Interviewer: What is the target?

Designer: A UspA-related nucleotide-binding protein from Halobacteria, of the universal stress protein family. The site is an exposed strand with a helix and loops beside it. Structures and effects on binding here all come from computation, not experiment.

Interviewer: Here are the sequences.

Target: MFNRILLPTDGTDAMQTVIDHVVDIATRRDAVVHILYVVDDRAFLTLQDGMKADVIAELETEGEATLETTTRLFHDSDITTTTALRKGDPADEIISYATEADIDLITMGTRRSDYTENLVGSVSQSIVARADIPVLTTNLTHDDDS

Starting minibinder: HFPGIYVTIKFIDEGERVRVIIEMSDENVDLTMYFKVPKDDYDGIKEKIEIMLELILDIIKSNQ

A model of the two together, with the target as the first chain:
Amino acid sequence: MFNRILLPTDGTDAMQTVIDHVVDIATRRDAVVHILYVVDDRAFLTLQDGMKADVIAELETEGEATLETTTRLFHDSDITTTTALRKGDPADEIISYATEADIDLITMGTRRSDYTENLVGSVSQSIVARADIPVLTTNLTHDDDS
Amino acid sequence: HFPGIYVTIKFIDEGERVRVIIEMSDENVDLTMYFKVPKDDYDGIKEKIEIMLELILDIIKSNQ
């Protein structure tokens, strides 16, 4: 039960709390953690193809760095991780990945304090509404509560 | 003892399925679990709630 855990990440500092919770769950269950970064390529509708490719390549580089950094946070914990980078609609790609990899738990952070441009909140709401597997959210009410 | 720990469980009727929302928080964590079960599966709802509570409690124990 809960042997394949999906952790979508956007690389923010607030993710440390979510990562700590994932480590706690995975350690007690010998789970594999799938770390997924989705490049949201929908925002580049008006760019020329060459410029769009340059922006996406830059975002992919950031995504790869985020995946590497996030993976390093698991190295001290003996947890098996795998990483993936996808491009597209974040909610679609997360749900599609969960089906492809037979994920049995999706974990994510959510922030409710600023909703006007909160893409993370919109993605998590879509995941909660659409997913057929359990979704665990960590409420990130303040990002410097350490 | 439970200083600062609270748990709420909500049930939302979505027609053929019930959405279950379990909120749990203490001074270190603030978690919400979402899952869905068939509306008329009493034993399935209870079993899933117990499983989800165990998972959340594992997080709480690790943060003590």

How do they meet?

Designer: The binder's third strand pairs with the target's Val135 to Asn139, while its helix lies against the target's Phe2, His21, Ile25 and Arg28. Each step is compared with the reference, the best design so far. Mutated residues are always the binder's, and the partners they touch are the target's.

Interviewer: Take L31Y, M33F, K36M and N63R. Leu31 packs against His21 and Thr138, Met33 against Leu105 and Leu136. Lys36 hydrogen-bonds to Ala129's backbone, and Asn63 grazes His21 and Asp24.

Designer: Predicted affinity is lower. Tyr31 hydrogen-bonds to His21, but Phe33 misses Leu105 and Met36 cannot donate lysine's hydrogen bond. Those losses probably outweigh the gain.

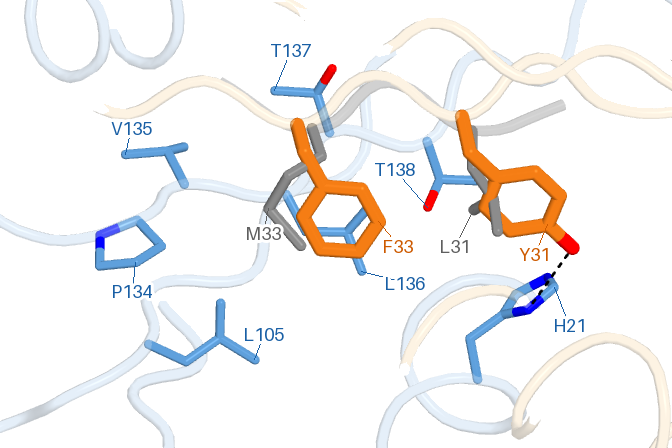
L31Y and M33F near His21, Leu105 and Leu136, with old side chains gray, new ones orange and target residues blue. The close-ups each come from a single predicted structure, whose polar contacts are dashed; the text goes by what most predictions agree on, which may be fewer bonds.

Interviewer: What about L31V, Y34F and I59V? Tyr34 rests on Val128 and Thr137, and Ile59 on His21 and Ile25.

Designer: Predicted affinity is essentially unchanged, so the reference stays. Val31 trades His21 for Leu136, and the other two keep their partners. Tyrosine's hydroxyl seems dispensable.

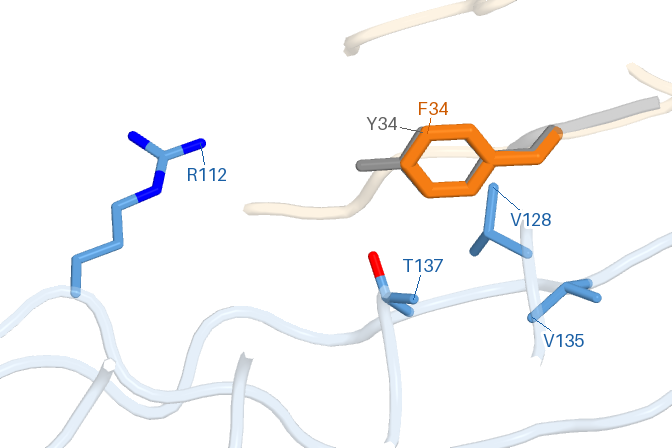
Y34F beside Val128, Val135 and Thr137.

Interviewer: And L31F, I59L and S62V, where Ser62 touches Asp24?

Designer: They are expected to make little difference. Val62 leaves Asp24, but Phe31 and Leu59 preserve and extend the packing, suggesting some room for different hydrophobic shapes.

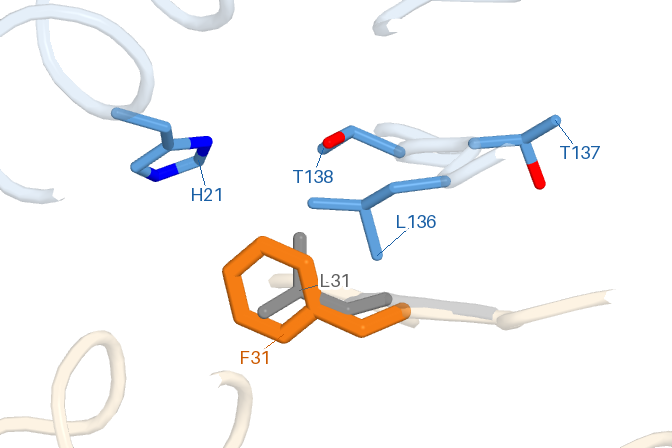
L31F with His21, Leu136 and Thr138.

Interviewer: Next come V29S and D40E. Val29 only brushes His21, and Asp40 has no lasting partner.

Designer: This is a better predicted binder and becomes the reference. Neither new residue holds a contact. The binder's Lys36 adds a hydrogen bond to Ala131's backbone, but the cause of the gain is unclear.

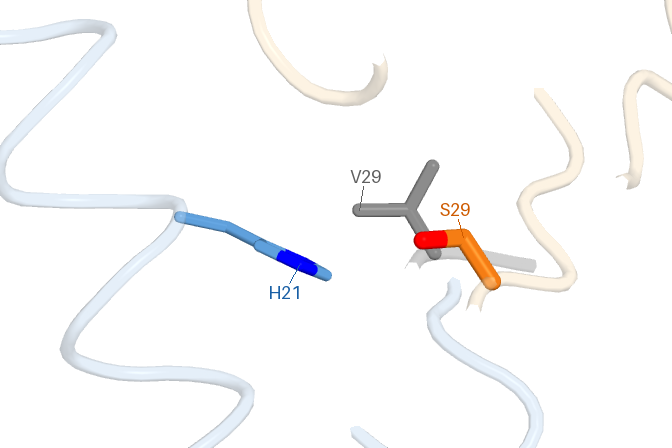
V29S near His21.

Interviewer: How do L31F, Y34E, I56V and D58E fare? Leu31 and Tyr34 now also reach Leu136 and Val135, respectively. Ile56 grazes Leu136, and Asp58 forms a salt bridge with Arg28.

Designer: Predicted affinity is much lower. Glu34 keeps its backbone pairing but stops packing on Val135 and Thr137, and Glu58 bridges to Arg29 instead. Replacing a broad ring with a charge is a likely cost.

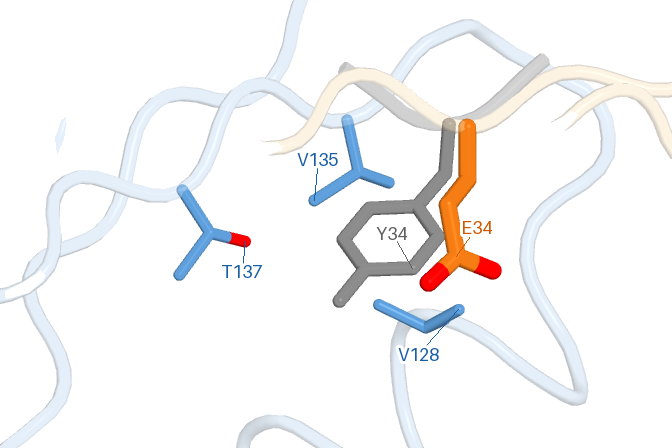
Y34E facing Val128, Val135 and Thr137.

Interviewer: Consider H1N, K10R, K36R and S62A. His1 and Lys10 have no steady partners, Lys36 bonds to Ala129 and Ala131, and Ser62 skims Asp24.

Designer: Together they are expected to help, and all are carried forward. Arg36 keeps those backbone bonds, which suit its donor-rich tip, but such similar contacts don't explain the improvement.

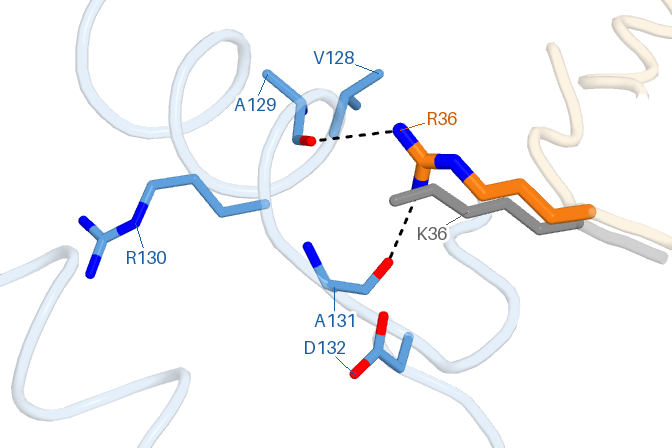
K36R beside Ala129 and Ala131.

Interviewer: What of R19G, L31D and D58E? Arg19 packs against Val128 and bonds to its backbone, Leu31 touches His21, Leu136 and Thr138, and Asp58 leans on Arg28.

Designer: That gives a far poorer predicted binder. Gly19 loses contact, and Asp31 swaps packing for hydrogen bonds to His21 and Thr138. These may not repay the cost of burying a charge.

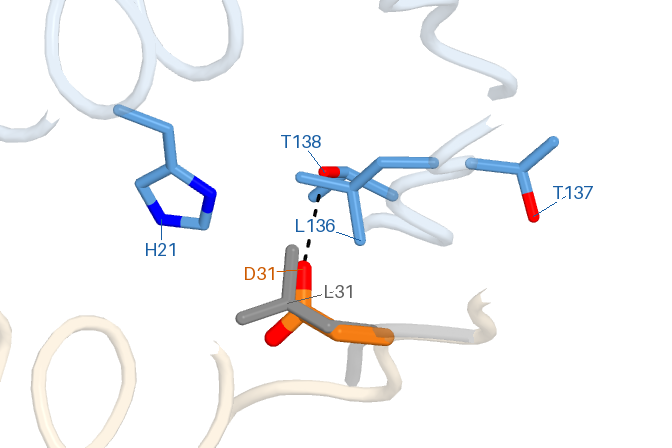
L31D among His21, Leu136 and Thr138.

Interviewer: Then R19A, T32R, M33Q and I59M? Arg19, Met33 and Ile59 touch the same partners as before, and Thr32 pairs with Thr137 through the backbone.

Designer: They are expected to hurt badly. No reliable pose emerges, so the new contacts are unknown. Polar glutamine may be ill-suited to the Leu105 and Leu136 patch.

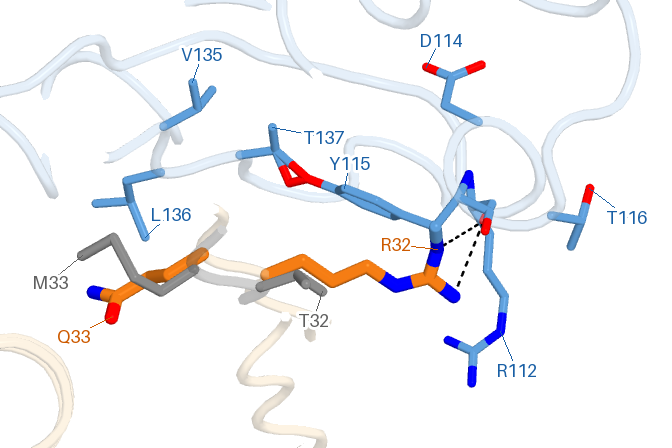
T32R and M33Q with Arg112, Leu136 and Thr137.

Interviewer: Now Y34F, I51P and L55I. Tyr34 covers Val128 and Thr137, Ile51 grazes Met1 and Phe2, and Leu55 meets Phe2, Ile25 and Arg29.

Designer: Predicted affinity is sharply lower. Phe34 and Ile55 retain their partners, and Pro51 packs on Met1. Proline lacks the backbone hydrogen a helix needs, so I suspect strain there.

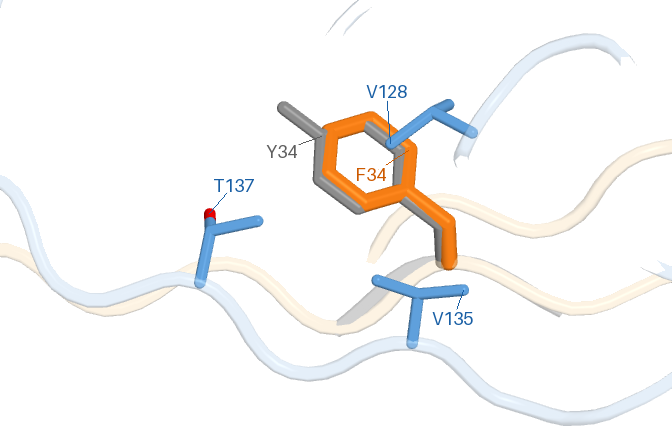
Y34F with Val128, Val135 and Thr137.

Interviewer: What happens with T32L, M33R and I51V, at the residues facing Thr137, the leucine patch and Phe2?

Designer: The predicted binder is much poorer, with no trustworthy placement on the target. Arginine would put a charge against the leucines, a plausible but unproven cause.

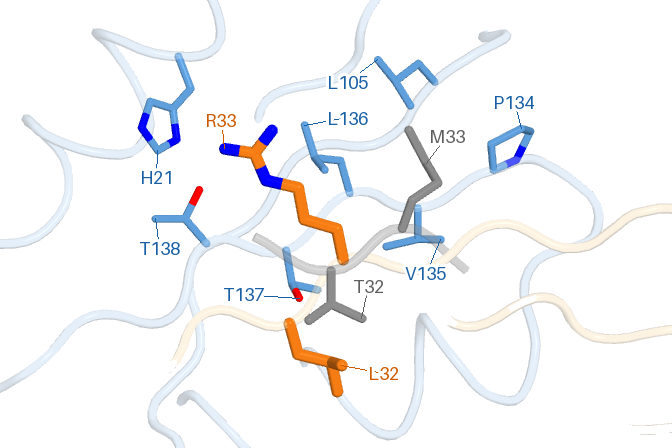
M33R and T32L laid onto the earlier design's pose, near Leu105, Leu136 and Thr137.

Interviewer: And F35M with R36L? Phe35 sits on Pro134, and Arg36 bonds to Ala129 and Ala131.

Designer: The pair is expected to hurt greatly. Met35 still touches Pro134, but leucine's side chain cannot hydrogen-bond, echoing Met36. The binder's Met33 also loses Leu105, so the damage may be shared.

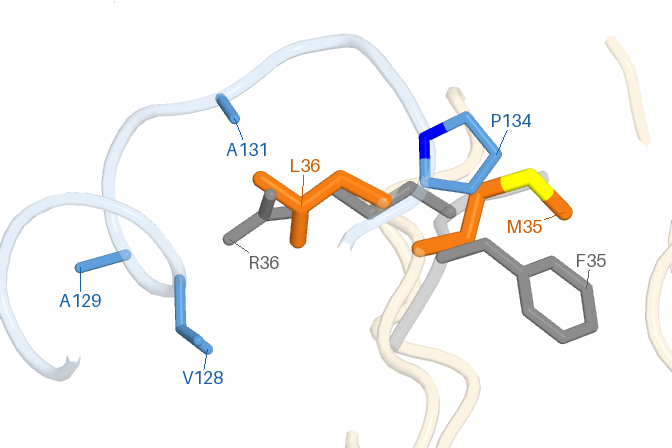
R36L and F35M near Ala129, Ala131 and Pro134.

Interviewer: Take S29A, L31M, I51V and D58F. Ser29 brushes His21, while Leu31, Ile51 and Asp58 face Leu136, Phe2 and Arg28, respectively.

Designer: Predicted affinity comes out lower. Phe58 adds Asp24, but Met31 lets go of Leu136 and Val51 drifts from Phe2. Thinner hydrophobic packing may be responsible.

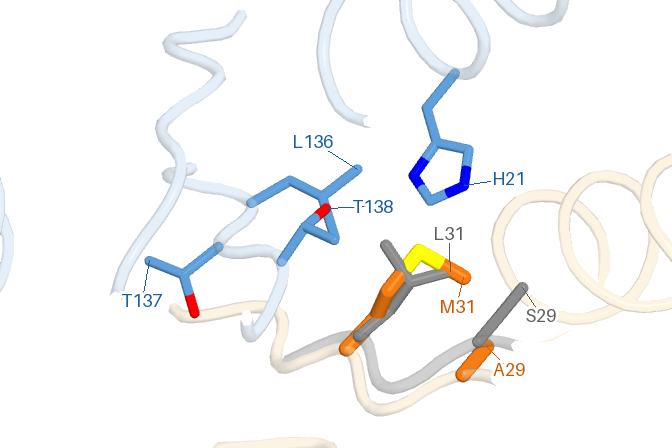
L31M and S29A around His21, Leu136 and Thr138.

Interviewer: How about L31I, D58M and I59V? Leu31 spans His21, Leu136 and Thr138, Asp58 touches Arg28, and Ile59 touches His21 and Ile25.

Designer: Predicted affinity holds about level, and the reference stands. Ile31 keeps His21 and Leu136, Val59 keeps its partners, and Met58 spreads onto Asp24 and Ile25. An acid at 58 appears optional.

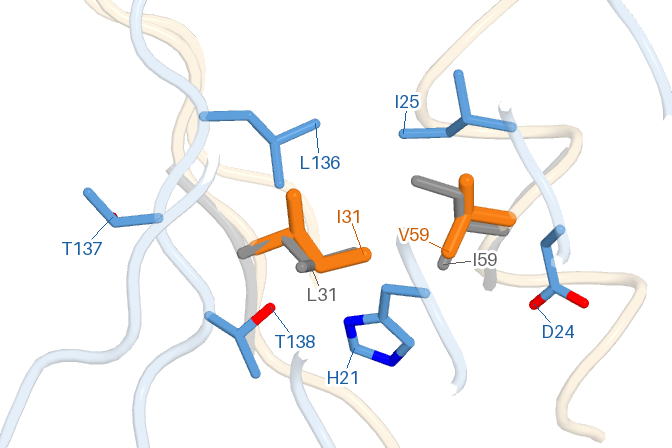
L31I and I59V by His21, Ile25 and Leu136.

Interviewer: Next are M33I, Y34L, L55E and D58N, where the old residues pack against partners including Leu105, Thr137, Ile25 and Arg28, respectively.

Designer: It is a poorer predicted binder. Ile33 misses Leu105, and Leu34 misses Thr137. Glu55 forms salt bridges with Arg28 and Arg29 but abandons Ile25. Exposed charge pairs probably cannot replace that packing.

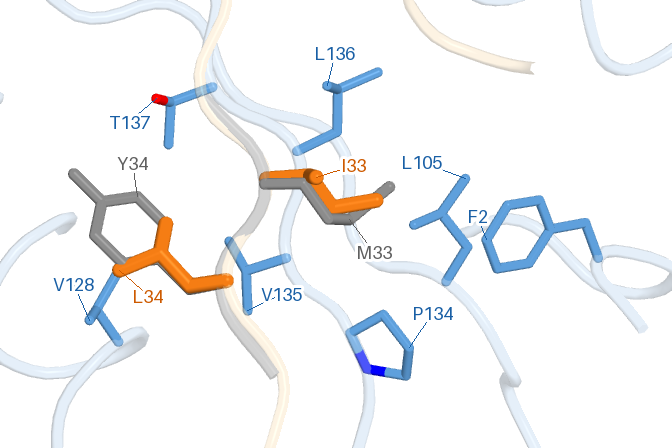
Y34L and M33I near Leu105, Val128, Leu136 and Thr137.

Interviewer: What about L31Y, M33L, M52Q and I56M? Leu31, Met33 and Ile56 all touch Leu136, and Met52 contacts Phe2 and Pro134.

Designer: Predicted affinity is far lower. Tyr31 and Met56 lose Leu136, and Gln52 loses Pro134. Leu33 misses Leu105 too, suggesting that methionine's long, flexible chain matters at 33.

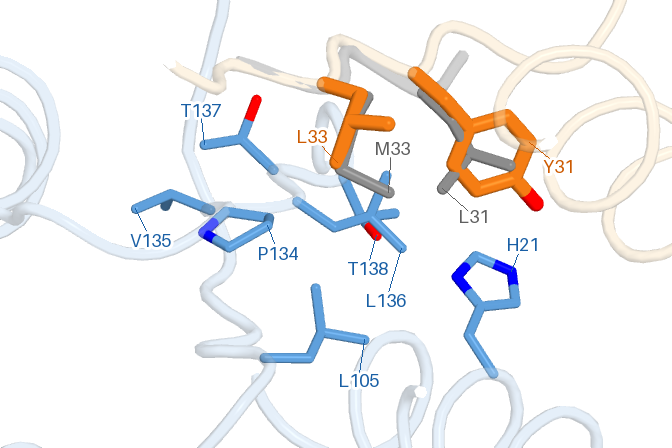
L31Y and M33L with His21, Leu105 and Leu136.

Interviewer: And R19L with T32N? Arg19 holds Val128, and Thr32 pairs with Thr137.

Designer: These are expected to hurt considerably. Leu19 makes no steady contact, while Asn32 keeps the pairing. Asparagine favors strands less than branched threonine does, which might weaken this edge.

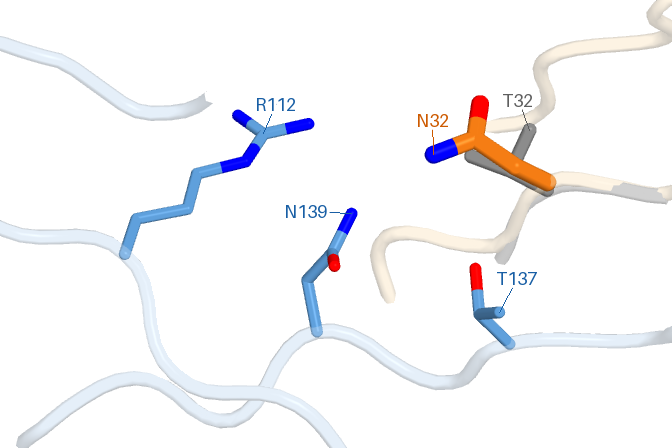
T32N near Arg112, Thr137 and Asn139.

Interviewer: Then R19L, M52S and L53K? Arg19 holds Val128, Met52 meets Phe2 and Pro134, and Leu53 has no stable partner.

Designer: Predicted affinity is higher, making this the reference. None of the new residues keeps a contact, but the binder's Met33 and Ile51 now pack on Phe2, and its Arg36 bonds to Val128's backbone. Small Ser52 may let its neighbors settle closer. R19L is evidently tolerable here, which points suspicion at T32N in the previous step.

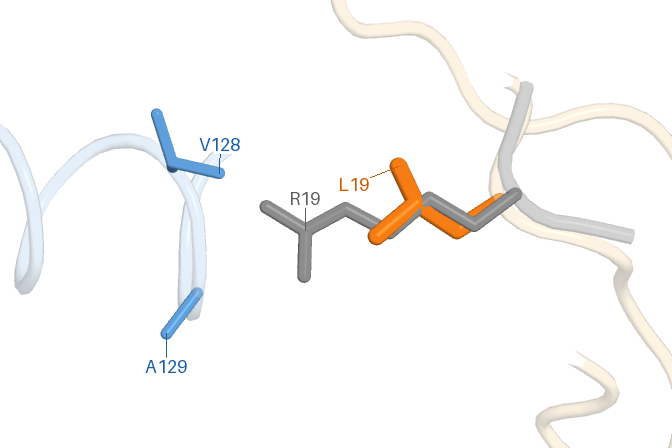
R19L near Val128 and Ala129.

Interviewer: Which design comes out best overall?

Designer: That one, a much better predicted binder than the start, with a confidently modelled interface. It carries H1N, K10R, R19L, V29S, K36R, D40E, M52S, L53K and S62A.

Final sequence: NFPGIYVTIRFIDEGERVLVIIEMSDENSDLTMYFRVPKEDYDGIKEKIEISKELILDIIKANQ

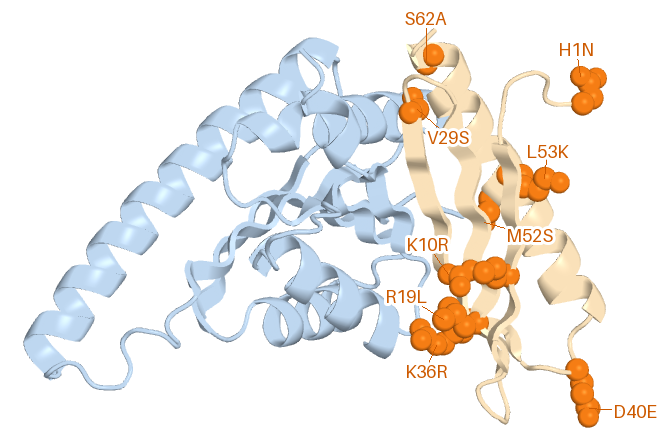
The final complex, with the target pale blue, the binder pale orange and side chains changed from the start as orange spheres.

Interviewer: So what does this target want?

Designer: The predictions favor a binder strand paired along the target's Val135 to Asn139. It needs a nonpolar residue such as leucine at 31, threonine at 32, methionine at 33 reaching Leu105 and Leu136, and an aromatic ring at 34. At 36, arginine or lysine can bond to the backbone around Ala129. The binder's Arg17, Asp30 and Phe35 add contacts with Asp132, Asn139 and Pro134, respectively.

On the binder's helix, they favor hydrophobic residues at 51, 55 and 59 to cover the target's Phe2, Ile25 and His21, while 52 can be small. They disfavor charges at 31, 33, 34 or 55, nonpolar residues at 36 and proline in the helix. Since mutations came in groups, these preferences remain inferences.